The target is a DUF6884 domain-containing protein from Treponema: MGKIIGLIACSSTKLGKNSPAEKYLAKDIYKGHTFILSKEEGLKKYKCEEWYILSGKYGLLDKDEYISYYNLYLGKQSTEYKKKWAEDVLNKLKSKYELKNDIFYIFGGKSYYEHLMPHLNCVVFRYKNSNCIDLDKKNEYRNGKPHDSKSDRIKK

The starting binder is a nanobody, numbered sequentially along its chain: QVQLQESGGGLVQPGGSLRLSCAASGSISDLDIVGWYRQAPGKQREPVAISISADITGYAEPVKGRFTISRDNAQNKVYLQMNSLKPEDTAVYYCWLISQSQRRFSWGQGTQVTVSS

Every structure and binding effect described here is predicted by computation, not measured.

## Candidate 1

Q: In the binder's CDR3, Q102 grazes target M1, and F105 rests against target I103, N121 and C122. What does Q102R+F105L do to predicted affinity?

A: It lowers it, so the starting design remains the incumbent. The variant cannot be placed reliably on the target. Leucine may cover less surface than the aromatic ring, but either mutation could be responsible.

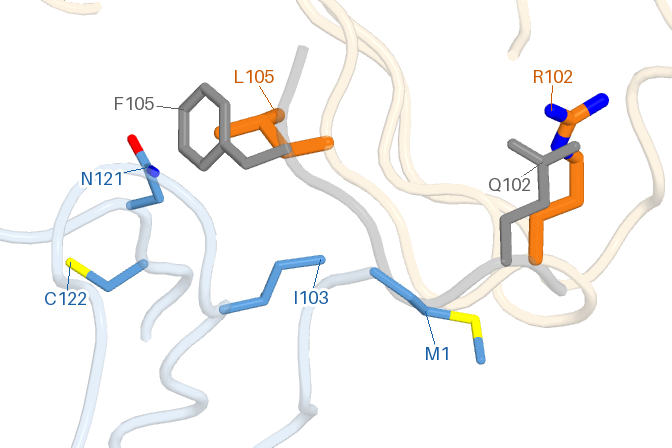
Q102R+F105L with target M1, I103, N121 and C122; in close-ups, old side chains are gray, new ones orange and target residues blue. These views use one predicted model apiece and draw its polar contacts as dashes; a bond that most other predictions lack is treated as absent in the text.

## Candidate 2

Q: Binder T57, in CDR2, brushes target L135. In which direction does T57N push modelled binding?

A: Nowhere much, and the incumbent stays. N57 finds no lasting contact, while the binder shifts and its I33 meets target Y46. Position 57 seems peripheral.

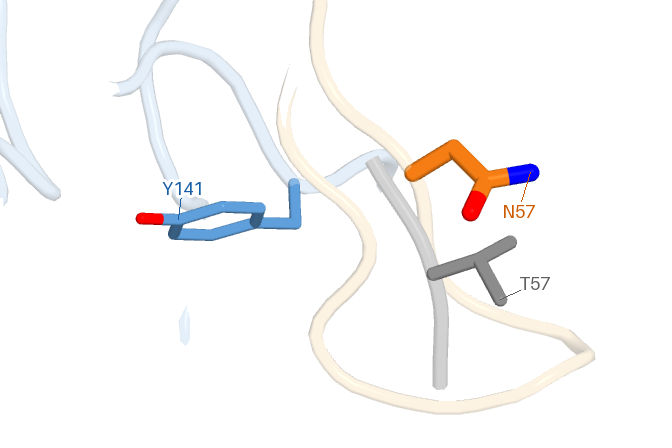
T57N with target Y141.

## Candidate 3

Q: Binder Q102 lightly touches target M1, while binder R103 lies against target M1 and E49, forming a salt bridge with the latter. What is the predicted effect of Q102L+R103S on binding?

A: Negative, so the pair is dropped. No dependable pose emerges. Serine has neither the length nor the charge for that salt bridge, a plausible cause, though Q102L may contribute.

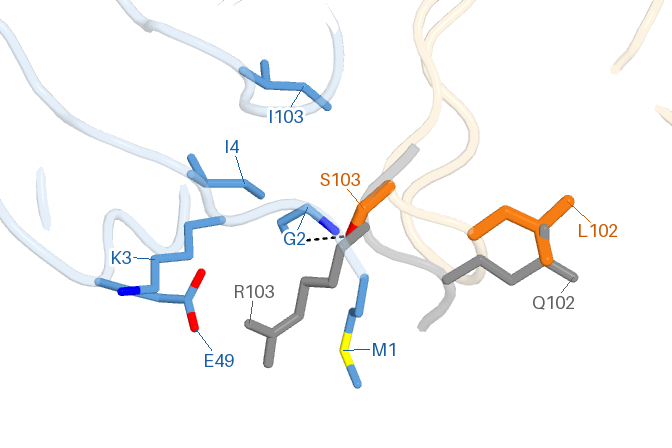
Q102L+R103S with target M1, G2, I4 and E49.

## Candidate 4

Q: Binder D55, in CDR2, has no regular partner, whereas binder F105 covers target I103, N121 and C122. Is D55E+F105H predicted to be a stronger binder, a weaker binder or no different?

A: A weaker binder, with an uncertain pose, and it is set aside. Histidine keeps a ring but is more polar, which may suit target I103 and C122 poorly. The part played by D55E is unknown.

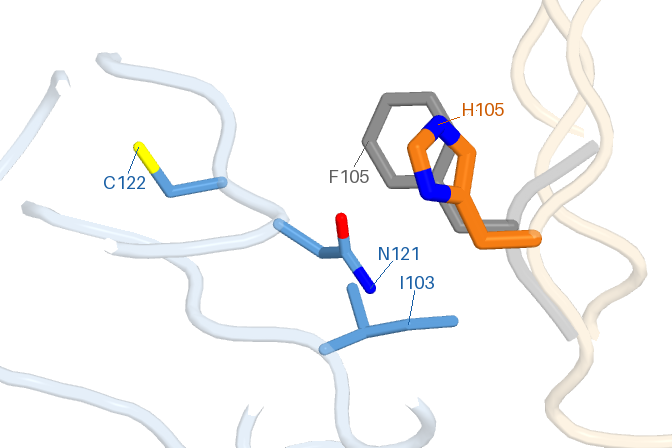
F105H with target I103, N121 and C122.

## Candidate 5

Q: In the binder's CDR2, T57 skims target L135, and Y59 skims target I133 and D134. Does T57N+Y59F enhance predicted binding?

A: Yes, and it becomes the incumbent. In a shifted pose, N57 brushes target I133, and F59 brushes target D134 and L135. T57N alone made little difference, which points to Y59F or the combination. Losing the hydroxyl may suit a spot beside a leucine, but such light contacts explain little.

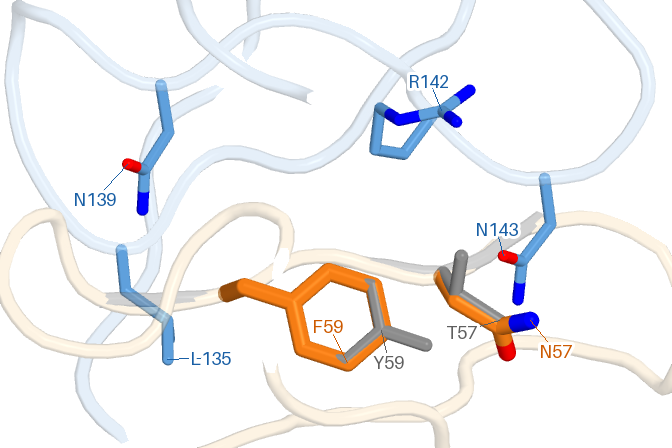
T57N+Y59F with target L135, N139, R142 and N143.

## Candidate 6

Q: In the binder's CDR3, Q100 makes glancing contact with target I4, Y46 and Y105, and S101 with target M1. Should we expect Q100F+S101F to bind worse than the incumbent?

A: Yes, far worse, and it is discarded. Its position on the target is unresolved. Two bulky rings may crowd the loop or disturb its shape, but their effects cannot be separated.

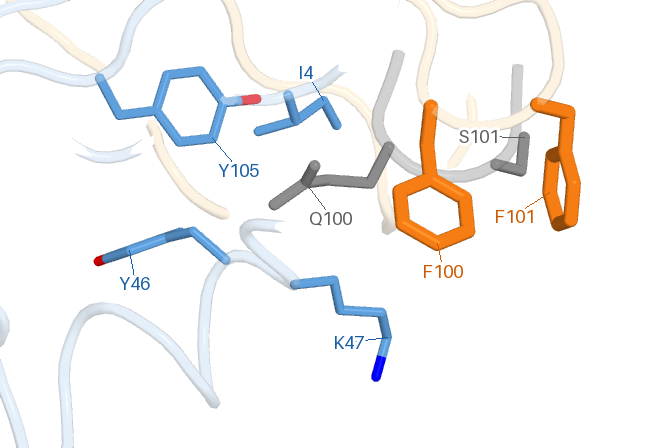
Q100F+S101F with target I4, Y46, K47 and Y105.

## Candidate 7

Q: Binder R104, in CDR3, only just reaches target I103. What does R104G do to computed affinity?

A: It lowers it sharply, leaving no trustworthy pose, and the incumbent stands. So light a contact hardly explains this. Glycine's flexibility may loosen the loop between binder R103 and F105, which both grip the target.

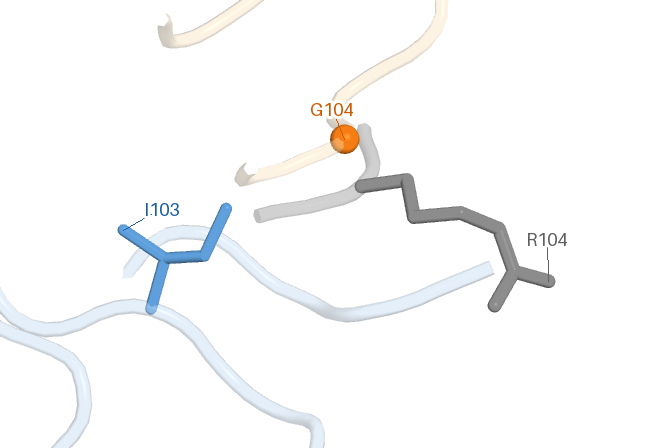
R104G with target I103.

## Candidate 8

Q: Binder I98, in CDR3, presses against I103, Y105 and V123 on the target's strands. Which way does I98D push predicted binding?

A: Steeply downward, so it is not kept. The binder has no well-defined placement. Aspartate would bring a charge into a largely hydrophobic patch, probably giving up its water without finding a compensating partner.

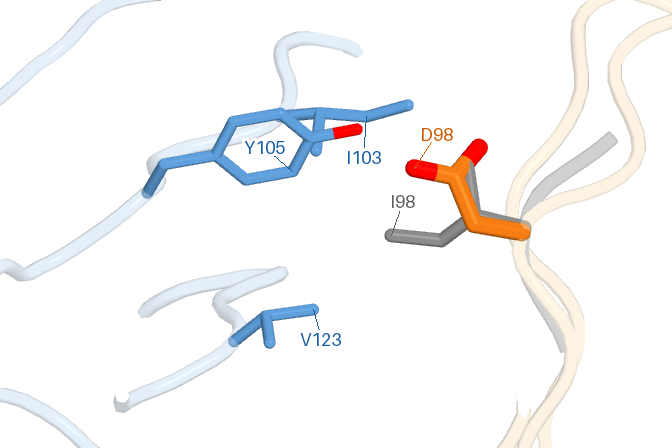
I98D with target I103, Y105 and V123.

## Candidate 9

Q: Binder I50, in CDR2, sits against target F125 and L135. What is the modelled effect of I50K on binding?

A: Neutral, so isoleucine stays. K50 lies along target V123, F125 and I133 and hydrogen-bonds to the backbone of target V124 and C132. Lysine's carbon chain can stand in for a hydrophobic residue, and the new bonds may just offset the cost of sheltering its charge.

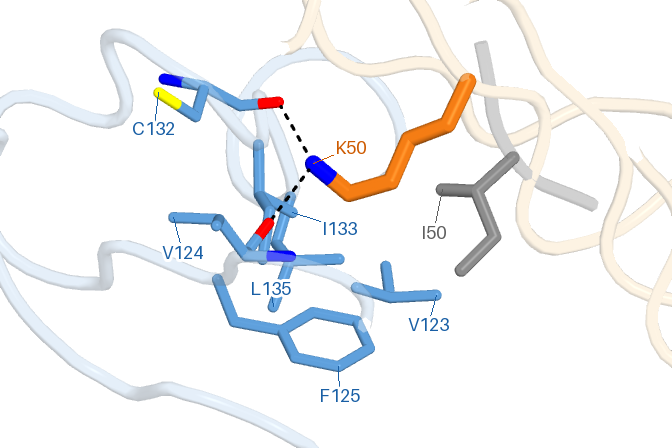
I50K with target V123, V124, F125, C132, I133 and L135.

## Candidate 10

Q: Binder G58, in CDR2, grazes target I133 and L135, and binder I98 rests on target I103, Y105 and V123. Where do the predictions put G58F+I98V: stronger, weaker or unchanged?

A: Weaker, and the incumbent holds. The complex cannot be modelled with confidence. One mutation adds a large ring and the other removes a methyl group, and this pair alone cannot show which matters.

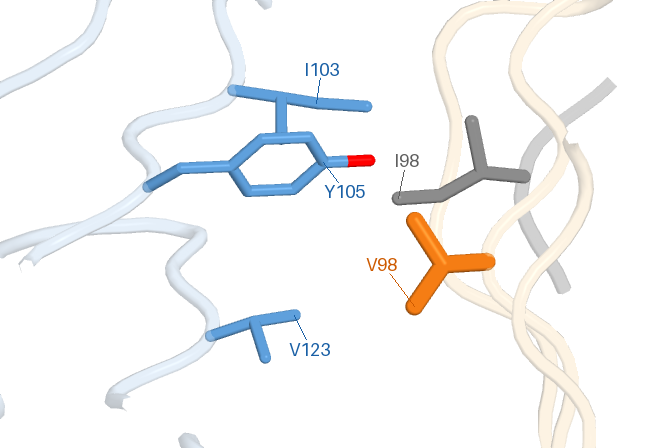
I98V with target I103, Y105 and V123.

## Candidate 11

Q: Binder I98 again starts out against target I103, Y105 and V123. Is predicted binding enhanced by I98V alone?

A: Yes, greatly, making this the incumbent. V98 touches the same residues more lightly, and the pose shifts. Valine stays hydrophobic, unlike aspartate, and its smaller size may let the surrounding interface settle better. This also implicates G58F in the previous candidate's loss.

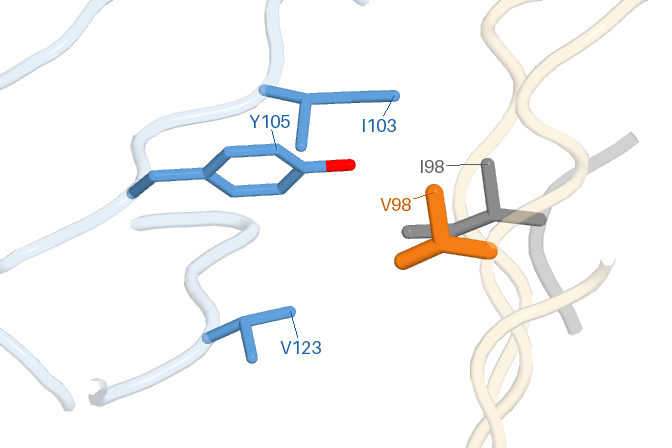
I98V with target I103, Y105 and V123.

## Candidate 12

Q: Binder R103 now lies against target M1, G2 and I4, with a backbone-to-backbone hydrogen bond to G2 and a salt bridge to target E49. Is R103L expected to bind worse than the incumbent?

A: Yes, much worse, so arginine stays. L103 keeps contact with target M1 and I4, and binder I33 meets target Y105 as the pose moves, but the salt bridge and hydrogen bond are gone. Hydrophobic contact apparently cannot replace them.

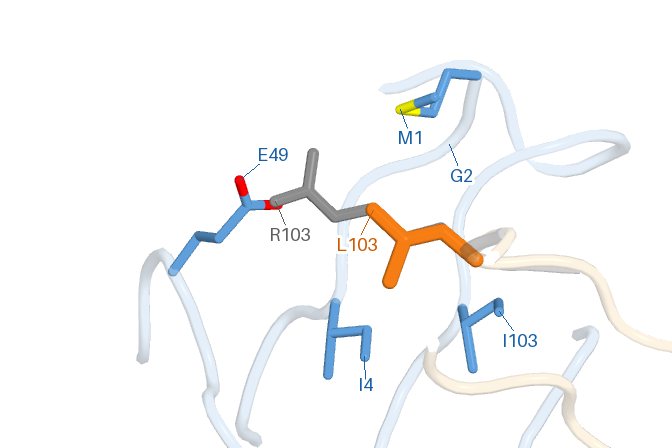
R103L with target M1, G2, I4 and E49.

## Candidate 13

Q: Binder F105 still covers target I103, N121 and C122. What does F105I do to predicted affinity?

A: It cuts it heavily, with no reliable pose, and is dropped. Isoleucine is hydrophobic too, so the site probably needs phenylalanine's broad, flat, nonpolar ring. That fits the earlier losses with pairs containing leucine or histidine here.

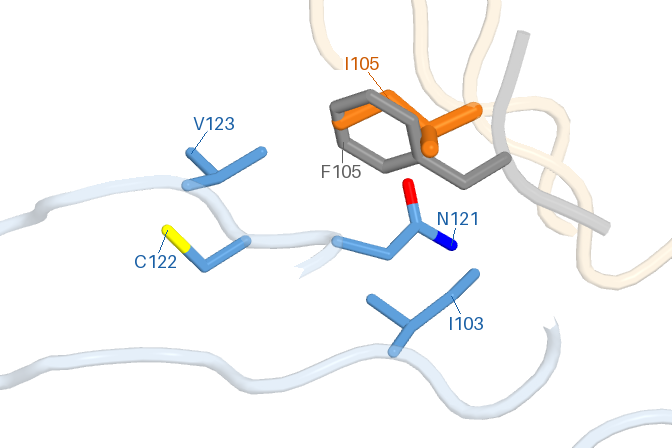
F105I with target I103, N121, C122 and V123.

## Candidate 14

Q: Binder R103 holds target M1, G2, I4 and E49, while binder R104 brushes target I103. In which direction does R103P+R104H move computed binding?

A: Far downward, and the incumbent remains. The pose becomes uncertain. Proline lacks both a positive charge and a backbone NH, and may bend the loop, although the change at 104 could also hurt.

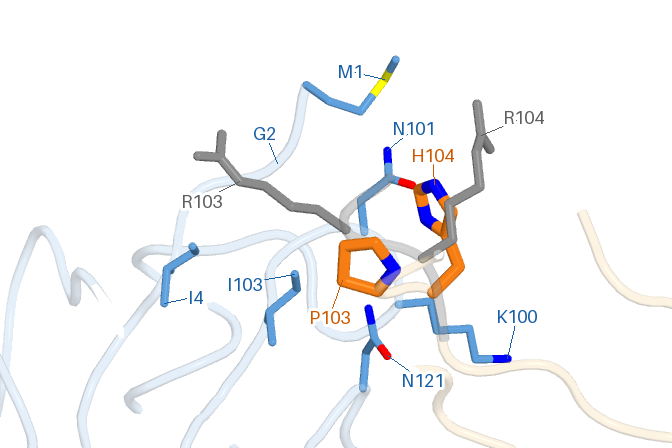
R103P+R104H with target M1, G2, I4 and I103.

## Candidate 15

Q: Binder G58 now has no consistent contact, and binder Q102 skims target M1. How does G58W+Q102L affect predicted binding?

A: Negatively, by a wide margin, so neither is kept. No convincing placement is found. As with phenylalanine, a large ring at 58 may not fit where glycine does. However, Q102L has also appeared in a losing pair and cannot be cleared.

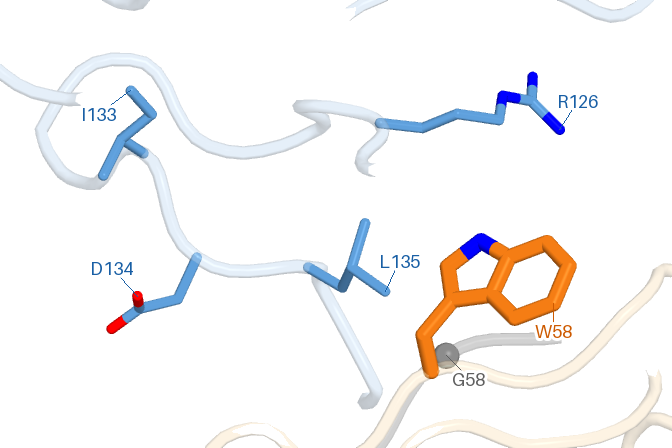
G58W with target R126, I133, D134 and L135.

## Candidate 16

Q: Binder Q100 now hydrogen-bonds to target Y105. Does Q100V give a stronger binder, a weaker binder or no change in the predictions?

A: No real change, and glutamine stays. V100 makes no persistent contact, while in the shifted pose binder R103 picks up a hydrogen bond to the backbone of target G2. The glutamine's bond appears dispensable, or its loss is compensated.

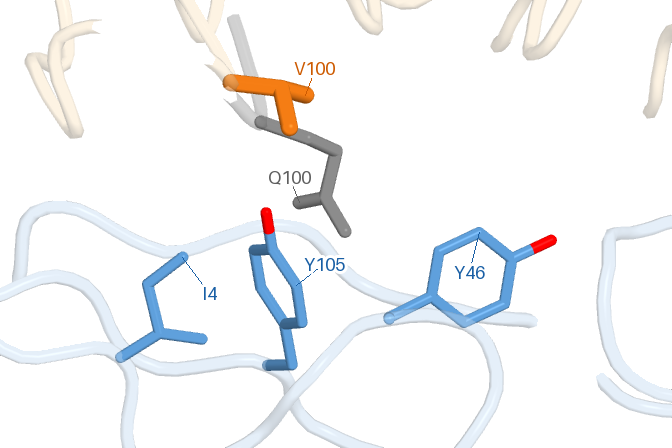
Q100V with target I4, Y46 and Y105.

## Candidate 17

Q: Binder L31, in CDR1, has no steady partner, and binder S101 grazes target M1. Is modelled binding enhanced by L31F+S101M?

A: Yes, and the pair joins the incumbent. The pose shifts, yet F31 still lacks a partner and M101 only grazes target M1. The contacts do not explain the gain. An effect on loop shape is possible, and neither mutation can be credited alone.

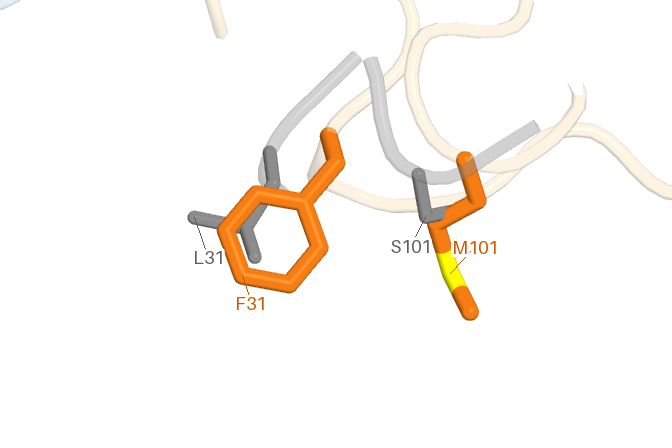
L31F+S101M, with no target residue near enough to be drawn.

## Candidate 18

Q: Binder N57 now brushes target N131. Should N57T, which restores the starting residue, be expected to bind worse than the incumbent?

A: No, about the same, and N57 is retained. T57 has no lasting contact, and binder I50 loses its hold on target F125 as the pose shifts. Again, the choice between these two residues seems to matter little.

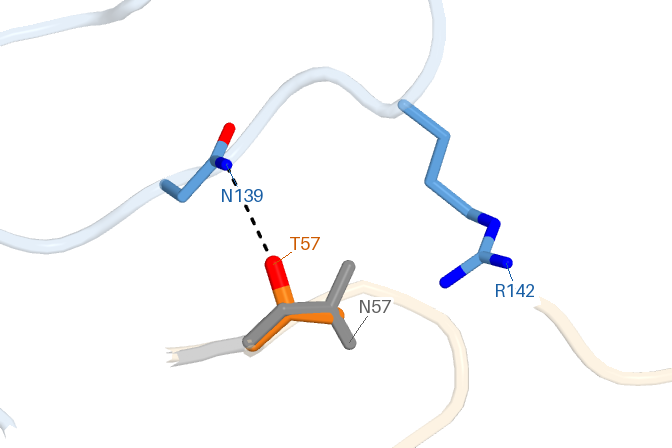
N57T with target N139 and R142.

## The best design and what the target wants

The best design is candidate 17, which carries L31F+T57N+Y59F+I98V+S101M. It is predicted to bind far better than the start, with a confidently modelled interface.

Its sequence is: QVQLQESGGGLVQPGGSLRLSCAASGSISDFDIVGWYRQAPGKQREPVAISISADINGFAEPVKGRFTISRDNAQNKVYLQMNSLKPEDTAVYYCWLVSQMQRRFSWGQGTQVTVSS

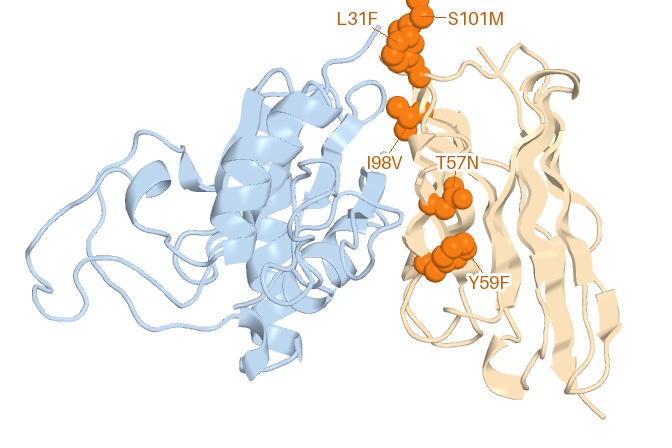
The final complex, with the target pale blue, the binder pale orange and side chains that differ from the start as orange spheres.

The predictions favor a largely hydrophobic interface anchored by CDR3. Binder 103 does best as arginine, reaching target E49 and lying along the target's N-terminus. Binder 105 favors phenylalanine over target I103, N121 and C122. Binder 98 favors a small hydrophobic residue, valine, beside target I103, Y105 and V123.

Around this core, binder I33 and I52 meet target Y46 and F125, and binder W96 meets target V123. Framework residues Y37, R45 and P47 gather around target M117, with Y37 also hydrogen-bonding to the backbone of target C122. None of these binder positions was varied, so their preferences are untested.

The predictions tolerate lysine at binder 50, threonine or asparagine at 57 and valine at 100. They favor F59 and the F31 and M101 pair, for less clear reasons. They disfavor aspartate at 98, leucine at 103, glycine at 104 and isoleucine at 105, and, on evidence from paired mutations only, large rings at 58 or at 100 and 101 together.